# Notebook: a nanobody against the helical face of a macro domain protein

## The target and the starting pose

The target was a macro domain-containing protein from the Terrabacteria group; macro domains are best known for binding ADP-ribose and related molecules. The binder was a nanobody, a single antibody domain that reaches its target mainly through three loops, CDR1, CDR2 and CDR3. Every structure and every binding effect described here was inferred by computation, not observed in an experiment.

Target sequence: MVQPAIPIDGQVGVRFGRTMVVTSHADVFNHQVEAIVCPANRRGVMGAGIAGTLRLAGGIEIEREAMALAPLTIGTAIVTTSGSLSGRGVRCIIHAIVSDALGAPTRKDIVAHATASALEQADRQRVRSVLIPRLGSGLGPGRLPGTTVTEVMLEEIIAHLRRFRSRIDTIVLHQPDRRESEFVREALEEARRLFWEVRD

Starting nanobody: EVQLLESGGGLVQPGGSLRLSCAASGRTFGYYSRAWFRQAPGKERELVSEIFLGGIIYYADSVKGRFTISRDNSKNTLYLQMNSLKPEDTAVYYCNAAYFSGHGAKQYWGQGTLVTVSS

Structure prediction before any mutation:
């Protein structure tokens, strides 16, 4: 891999071994990915945010499958079918359990465990691309700032890629807007230096 | 800011055991990654073991099966249990903590503790 990173408008990424980690603020469904990670609660209810968007676009079966496995274990991840999203090439939805209920608070250690578990699930499913939104940064008094969530997730992504022989080619870190996406790109370069390069 | 203090080093015979400790002040251990590095005389510093917030643990091949990293968040302390020690484990062992802040990534090192494995 000798080519430089693709520009921001082309969703610039940072490479960790075989895996390109990119940040994006495009519509969730404007990505060619084989799996989408969904922030989830212990009940499997997909009522709001990206979870609500996934239920509406992919169908109620996604939620029914998650709820059938409830109570879900906080800090872990489970896999469901993608419903109608299979027509877009999405093979599965990976539900990362970060809270007790819709809108309930979370913690940095829970986000870390759920992120690690979601990536383990992605590799078990043999997907080559996965989109991951911010896990646990919902609006309101519930909790963690988006930047905090992103930083925790970056550490866990790098830990996963370094520790395991991951087959994932692309991880898309989905952000709400361009400013957040550009901030994450800079954080990715720092994360590679700190957690990847000094560990060789 | 974070300050790290290692302890538990010393002289031990081949086959012996030591437990290193790294006490941290200023921040809770459960919120960032921790690592042990070592540096033998005349050699480059090398990563020995690392534990991440999400539970992923790394060991260098040279210590795998003999060393165990762990943490106690209630005491803000990182441990390295070293068993079946060999002369080639002789080094100064350093505790490392790394985390993101809103103003970039931060890294902290302890002063080191000497481990000598010798007859």
């Amino acid at each position: 891999m000798v080519q430089p990173a693709i520009p921001i408008d082309g969703q610039v990424g940072v490479r960790f071994g075989r895996t390109m980690v990119v940040t994006s603020h495009a519509d969730v469904f404007n990505h060619q990915v084989e799996a989408i990670v969904c922030p989830a609660n212990r009940r499997g209810v997909m009522g709001a945010g990206i979870a609500g968007t996934l239920r509406l676009a992919g169908g109620i079966e996604i939620e029914r499958e998650a709820m059938a496995l409830a109570p879900l274990t906080i800090g872990t991840a489970i896999v469901t079918t993608s419903g109608s999203l299979s027509g877009r090439g999405v093979r599965c939805i990976i539900h990362a359990i970060v809270s007790d209920a819709l809108g309930a608070p979370t913690r940095k250690d829970i986000v870390a465990h759920a992120t690690a578990s979601a990536l383990e699930q992605a590799d078990r499913q043999r997907v080559r691309s996965v989109l991951i939104p911010r896990l646990g940064s919902g609006l309101g008094p519930g909790r963690l700032p988006g930047t905090t969530v992103t930083e925790v997730m970056l550490e866990e992504i790098i830990a996963h890629l370094r520790r395991f022989r991951s087959r994932i080619d692309t991880i898309v870190l989905h952000q709400p807007d361009r400013r957040e996406s550009e901030f994450v790109r800079e954080a990715l370069e720092e994360a590679r230096r700190l957690f990847w390069e000094v560990r060789d | 800011e974070v300050q790290l203090l290692e302890s538990g080093g010393g002289l031990v015979q081949p086959g012996g055991s030591l437990r290193l400790s790294c006490a941290a002040s200023g921040r809770t251990f459960g919120y960032y990654s921790r690592a042990w590095f070592r540096q033998a005389p005349g050699k480059e510093r090398e990563l020995v073991s690392e534990i991440f917030l999400g539970g992923i643990i790394y060991y260098a091949d040279s210590v795998k099966g003999r060393f165990t990293i762990s943490r106690d968040n209630s005491k803000n302390t990182l441990y390295l249990q070293m068993n079946s020690l060999k002369p080639e484990d002789t080094a100064v062992y350093y505790c490392n903590a790394a985390y993101f802040s809103g103003h970039g990534a931060k890294q902290y090192w302890g002063q080191g503790t000497l481990v000598t494995v010798s007859s």

Residues are numbered sequentially along each chain, so the nanobody numbers do not follow an antibody scheme.

In the starting pose, the nanobody sat on a mostly helical surface of the target. This surface mixes greasy residues (A112, A159, L194, F195) with many charged ones (K108, E151, E155, R163, E190, R199). From CDR3, the binder's F100 lay across E151, L154, E155, E190, A191 and F195, while A98, A105 and Q107 lined up along L194. From CDR2, F52 met A159 and F195, L53 rested against K108, D109 and A112, and I56 reached A159, H160, R163 and F164. The backbones of G54 and I57 hydrogen-bonded to E156 and R163. E50 formed a salt bridge with R199, and Y31 of CDR1 leaned on K108. This design was the first baseline.

## CDR3 along L194 and F195

The first variant combined G54S, Y58E and F100I, and the calculation disfavored it, so the baseline stayed. G54 had offered a backbone hydrogen bond to E156, Y58 had only grazed R162 and R163, and F100 had made the broad CDR3 contact. The model could not place the variant reliably, so its new contacts are unknown. E58 would bring a negative charge towards two arginines, yet any such attraction did not rescue the trio. Which mutation did the damage cannot be told.

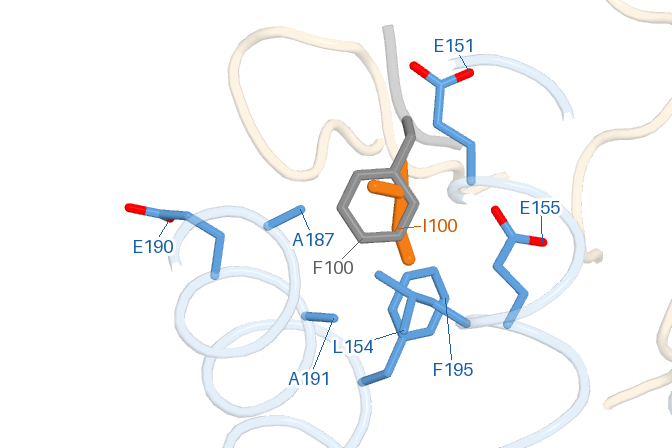
Close-up of F100I, with the old side chain in gray, the new one in orange and the target's E151, L154, E155, A187, E190, A191 and F195 in blue. Only one of the repeated predictions is pictured each time, with dashes for its possible hydrogen bonds; a bond that most other predictions lack is treated as absent in the text.

A105Y came next, on its own, and was predicted to destabilize the complex; the baseline was kept. A105 had sat against L194 while its backbone hydrogen-bonded to E190. No dependable pose emerged with Y105. The likely reason is size: tyrosine is far bulkier than alanine, and this spot lies close to the target.

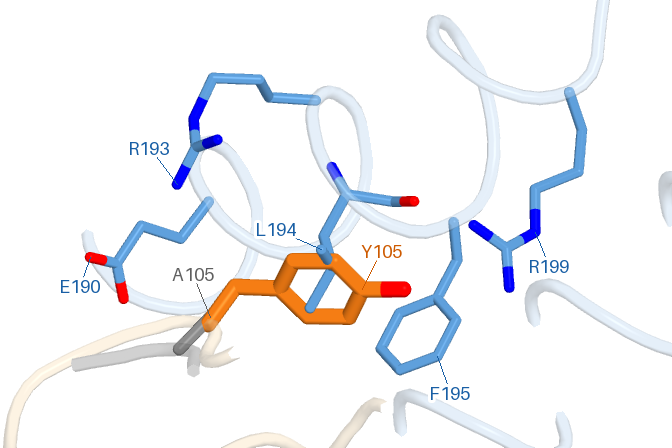
A105Y laid onto the earlier design's pose, with the target's E190, R193, L194, F195 and R199.

The variant A98Y left the predicted binding about unchanged, and it was not carried forward. A98 had touched both L194 and F195. Y98 still met F195 but no longer L194, and the backbone hydrogen bond from A105 to E190 disappeared. The larger aromatic surface may have roughly offset those losses.

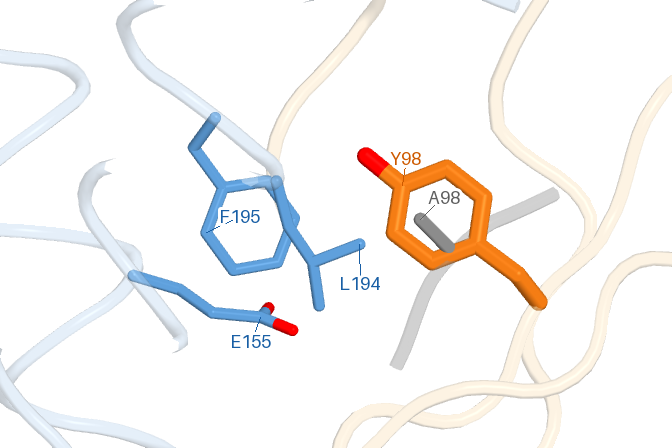
Close-up of A98Y beside the target's E155, L194 and F195.

## CDR2 by K108 and A112, with the tip of CDR3

L53I was paired with Y99F, and the modelled interaction got weaker, leaving the baseline in place. L53 had rested on K108, D109 and A112, whereas Y99 had made only slight contact with E155. Both replacements are conservative: isoleucine is as greasy as leucine, and phenylalanine merely lacks tyrosine's hydroxyl. The model gave no trustworthy pose, and the earlier contacts do not explain the loss or assign it to either mutation.

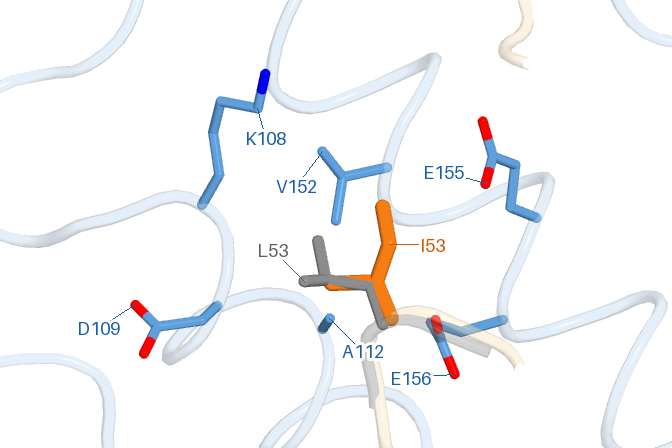
Close-up of L53I with the target's K108, D109, A112, V152, E155 and E156.

G54A, tried alone, made no real difference to the predicted binding, and the baseline did not change. The backbone hydrogen bond to E156 survived, and the added methyl group touched A112, H113 and E156. A small side chain therefore appeared to be tolerated here, but its extra contacts brought no predicted gain.

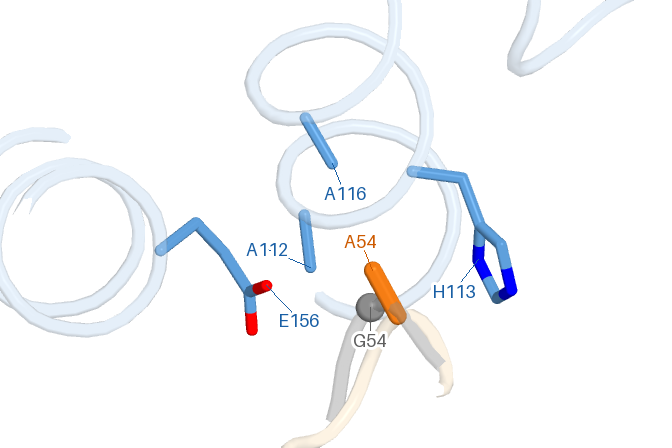
Close-up of G54A near the target's A112, H113, A116 and E156.

The same G54A was then joined by F100P, and this pair was predicted to destabilize the complex; the baseline remained. F100 had covered E151, L154, E155, E190, A191 and F195, and the variant had no reliable pose to compare. Because G54A alone had been neutral, suspicion falls on F100P, which replaces a large aromatic side chain with a small, rigid one. An effect that needs both mutations cannot be excluded.

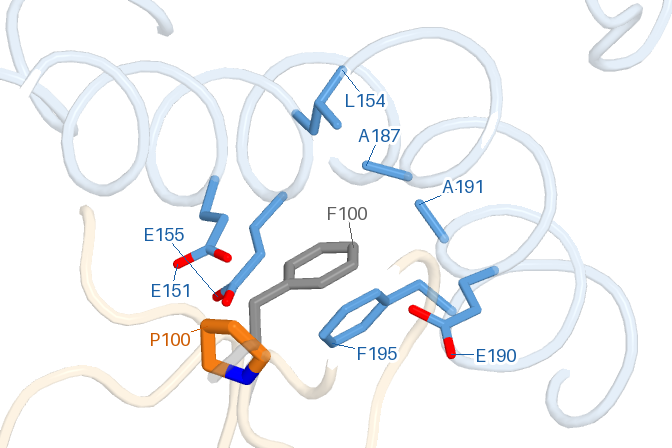
F100P laid onto the earlier design's pose, with the target's E151, L154, E155, A187, E190, A191 and F195.

L53G and G104S were made together, and the calculation disfavored them, so neither was kept. L53G removed the whole side chain that had touched K108, D109 and A112; G104 had only brushed E190. Losing that greasy contact is a plausible cause, but the pair was not separated and its placement was uncertain.

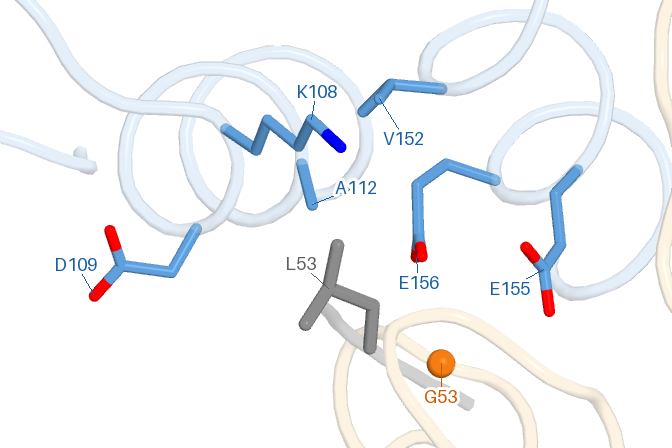
Close-up of L53G with the target's K108, D109, A112, V152, E155 and E156.

A variant with L53G, G54Y and F100A was also predicted to bind less well, and the baseline stood. Two large greasy side chains were cut back at once, at L53 and F100, while a bulky tyrosine replaced G54 beside E156. The lost greasy surface probably mattered, though no share can be assigned, and the model was unsure where the variant would sit.

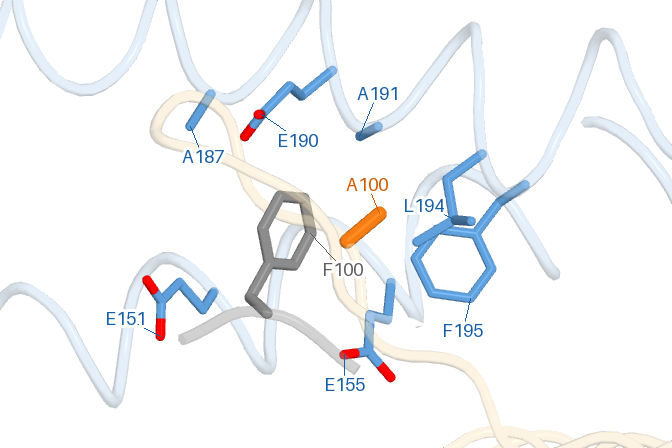
F100A laid onto the earlier design's pose, with the target's E151, E155, A187, E190, A191, L194 and F195.

Y31R, L53G and F100P formed the next trio, for which the modelled interaction was weaker; the baseline was unchanged. Y31 had leaned on K108, so R31 would put a positive charge near another positive charge. That repulsion may have contributed, but L53 and F100 lost their large side chains in the same variant, and no confident arrangement was found.

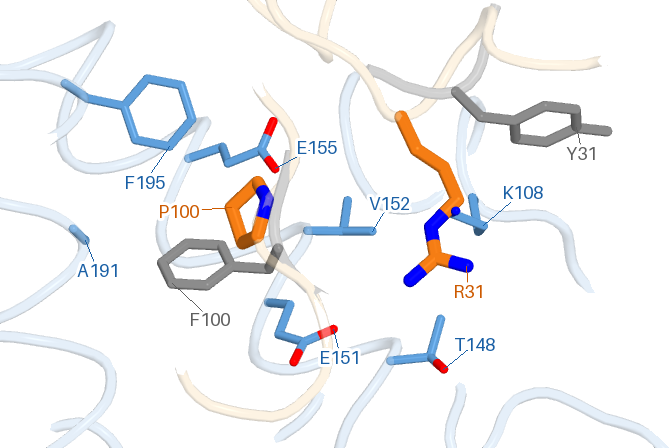
F100P and Y31R laid onto the earlier design's pose, with the target's K108, T148, E151, V152, E155, A191 and F195.

## The CDR2 edge, from R162 back to K108

Y58I, a single mutation, was predicted to stabilize the complex by a large margin, and it became the new baseline. Y58 had made only marginal contact with R162 and R163; I58 settled firmly against both. Arginine side chains have a greasy stretch below their charged end, and the compact isoleucine may suit it better than tyrosine did.

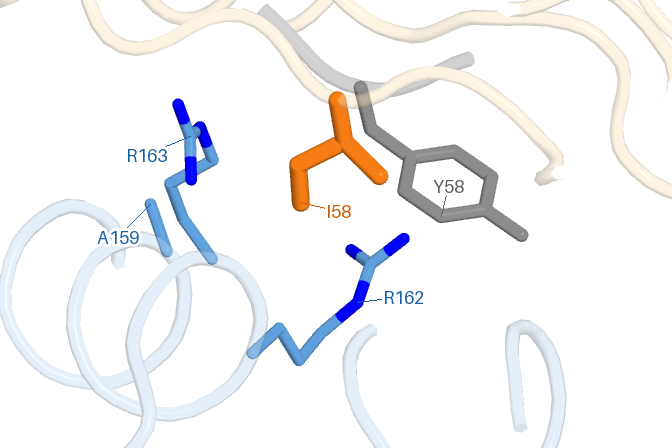
Close-up of Y58I with the target's A159, R162 and R163.

On that baseline, L53R was disfavored by the calculation and was dropped. R53 still touched K108, D109 and A112, and its backbone kept a hydrogen bond to E156. Elsewhere, S33 lost a hydrogen bond to E155 and A105 lost its backbone bond to E190, while F52 gained contact with F195. One likely cost is the new positive charge beside K108, even though D109 and E156 are acidic.

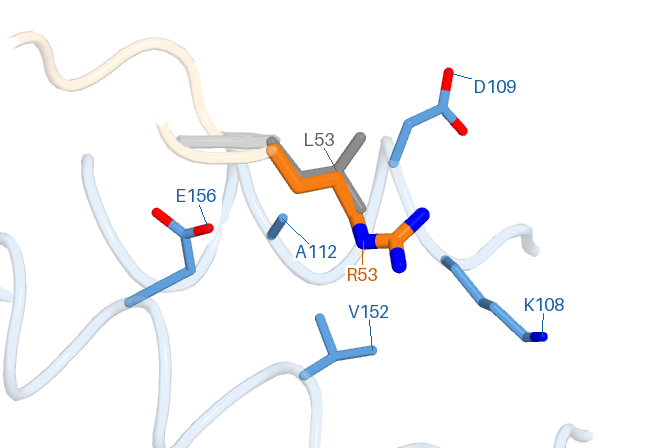
Close-up of L53R with the target's K108, D109, A112, V152 and E156.

## CDR3 among the acidic residues, and CDR1 beside it

F100L, H103R and G104N were introduced together, and the trio was predicted to stabilize the complex; all three mutations joined the baseline. L100 kept most of the contacts of F100, losing A187, and its backbone gained a hydrogen bond to E155. H103 had hardly met E186, whereas R103 formed a salt bridge with it. N104 touched E190 as slightly as G104 had. The new charge pairing is the clearest candidate for the gain, but the mutations were not tested apart. The hydrogen bonds of S33 and A105 were lost here too, so losing them does not by itself mean a weaker prediction.

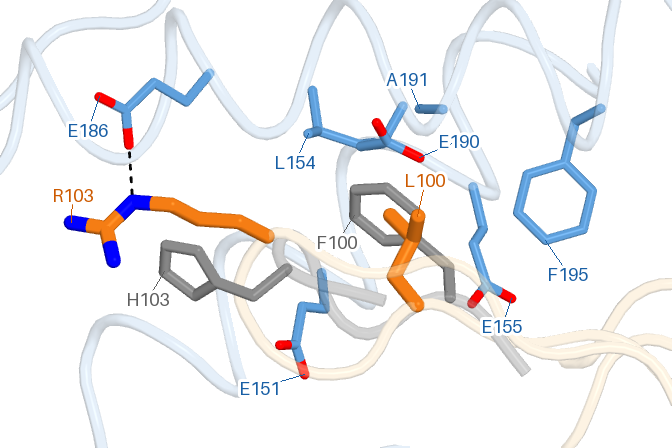
Close-up of F100L and H103R with the target's E151, L154, E155, E186, E190, A191 and F195.

F52N, G54L and L100V made up the following variant, which was predicted to be far weaker; the baseline held. F52 had met A159 and F195, G54 had hydrogen-bonded through its backbone to H113 and E156, and L100 had spanned the CDR3 contact. Putting polar asparagine in place of F52 would remove greasy contact, a possible contributor. With no reliable pose, the three effects could not be separated.

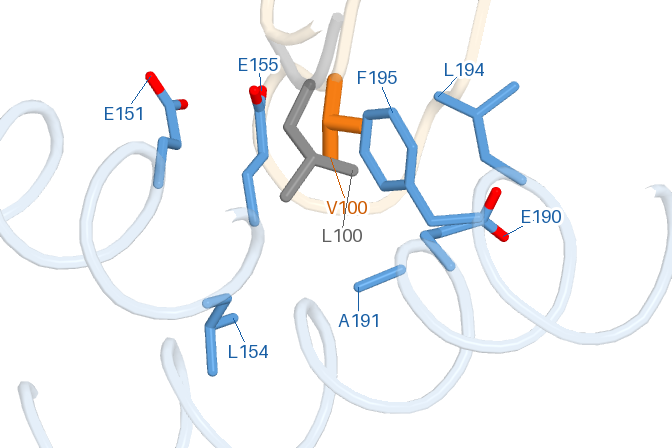
L100V laid onto the earlier design's pose, with the target's E151, L154, E155, E190, A191, L194 and F195.

Y31L, S33G and A105N were combined, and the calculation strongly disfavored them, so the baseline was retained. Y31 had touched D109 lightly, S33 had contacted F195, and A105 had rested on L194. A105N puts a larger, polar side chain against a greasy residue, which may have hurt, but the model found no secure placement and the blame stays shared.

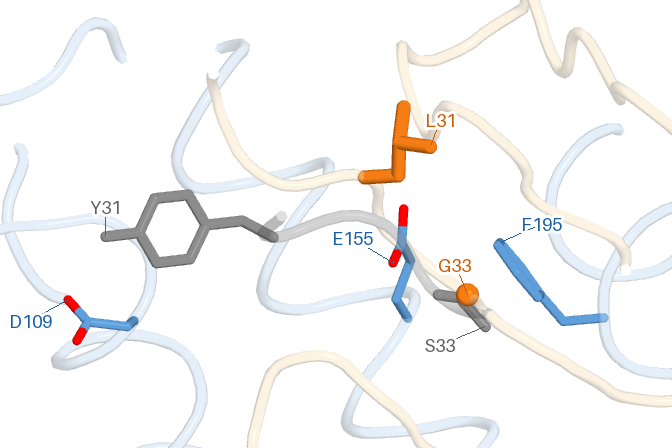
Y31L and S33G laid onto the earlier design's pose, with the target's D109, E155 and F195.

G30S and G102R were tested as a pair, and the modelled interaction got stronger; both were carried forward. Residue 30 had no steady target contact before or after, and residue 102 kept its backbone hydrogen bond to E151. The visible gains were at neighbors: R103 added a backbone hydrogen bond to E151 and contact with F183, and F37 reached V198, while L100 lost L154. R102 also adds positive charge to an acidic area, which may help, although the pair was not split.

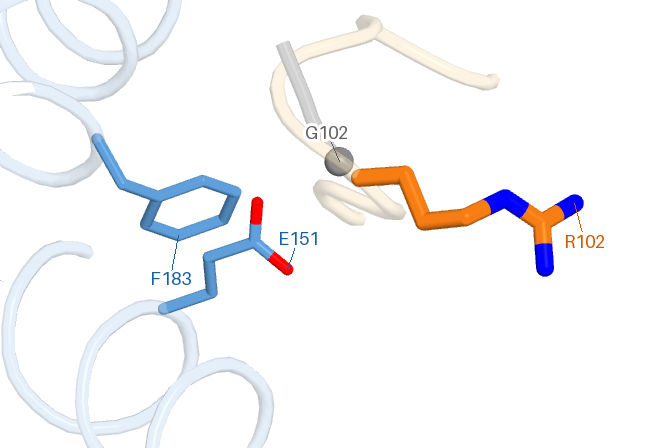
Close-up of G102R with the target's E151 and F183.

S33W, I56W and A98W came together, and the variant was predicted to be much worse; the baseline stayed as it was. S33 had touched F195 and hydrogen-bonded to R199, I56 had nestled among A116, A159, H160 and R163, and A98 had met L194 and F195. Three large side chains may simply have been too much bulk for close-fitting positions, but no trustworthy pose showed which one failed.

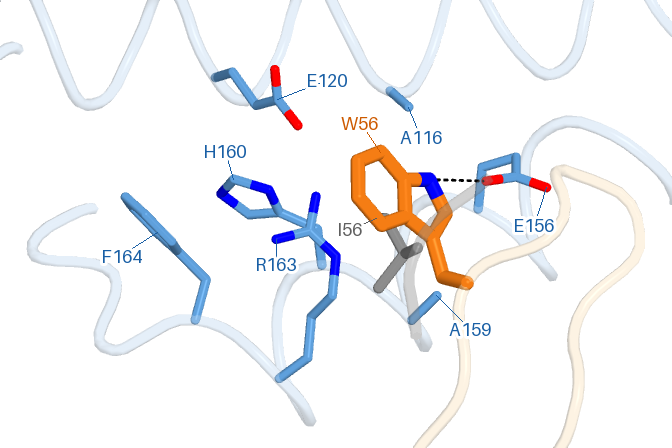
Close-up of I56W with the target's A116, E120, E156, A159, H160, R163 and F164.

## The final design

The best design was therefore the baseline reached with G30S and G102R. It also carried Y58I, F100L, H103R and G104N, and its modelled interaction was far stronger than that of the starting nanobody.

Final nanobody: EVQLLESGGGLVQPGGSLRLSCAASGRTFSYYSRAWFRQAPGKERELVSEIFLGGIIIYADSVKGRFTISRDNSKNTLYLQMNSLKPEDTAVYYCNAAYLSRRNAKQYWGQGTLVTVSS

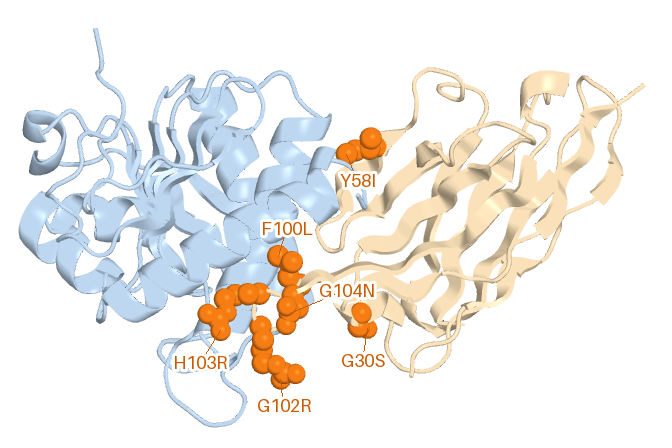
The whole final complex, with the target in pale blue, the binder in pale orange and the side chains that differ from the start as orange spheres.

## What this target wants from a binder

The predictions favor a greasy core framed by well-placed charges. In CDR2, position 58 wants a compact greasy side chain against R162 and R163; Y58I is the clearest lesson because it was tested alone. Position 53 favors leucine by K108, D109 and A112: arginine alone was worse, and isoleucine and glycine appeared only in weaker combinations. F52 and I56 supply further greasy contact, and their replacements failed only in company. At position 54 the backbone hydrogen bonds matter most; alanine was neutral, while larger residues remain doubtful.

In CDR3, position 100 favors a large greasy side chain. Phenylalanine served the start and leucine the final design, while isoleucine, valine, alanine and proline occurred only in disfavored combinations. Position 103 suits arginine, which can pair with E186, and R102 was favored alongside G30S. Position 105 should stay small: tyrosine alone was worse, and asparagine failed within a trio. Position 98 tolerated tyrosine without gain, but tryptophan there is suspect.

E50, which in the final model bridged R162 and R199, is worth keeping, though it was never varied. So are Y31 and S33, with less certainty. The predictions advise against adding positive charge near K108, stripping greasy side chains from positions 53 and 100, or forcing bulk into the tight spots along L194.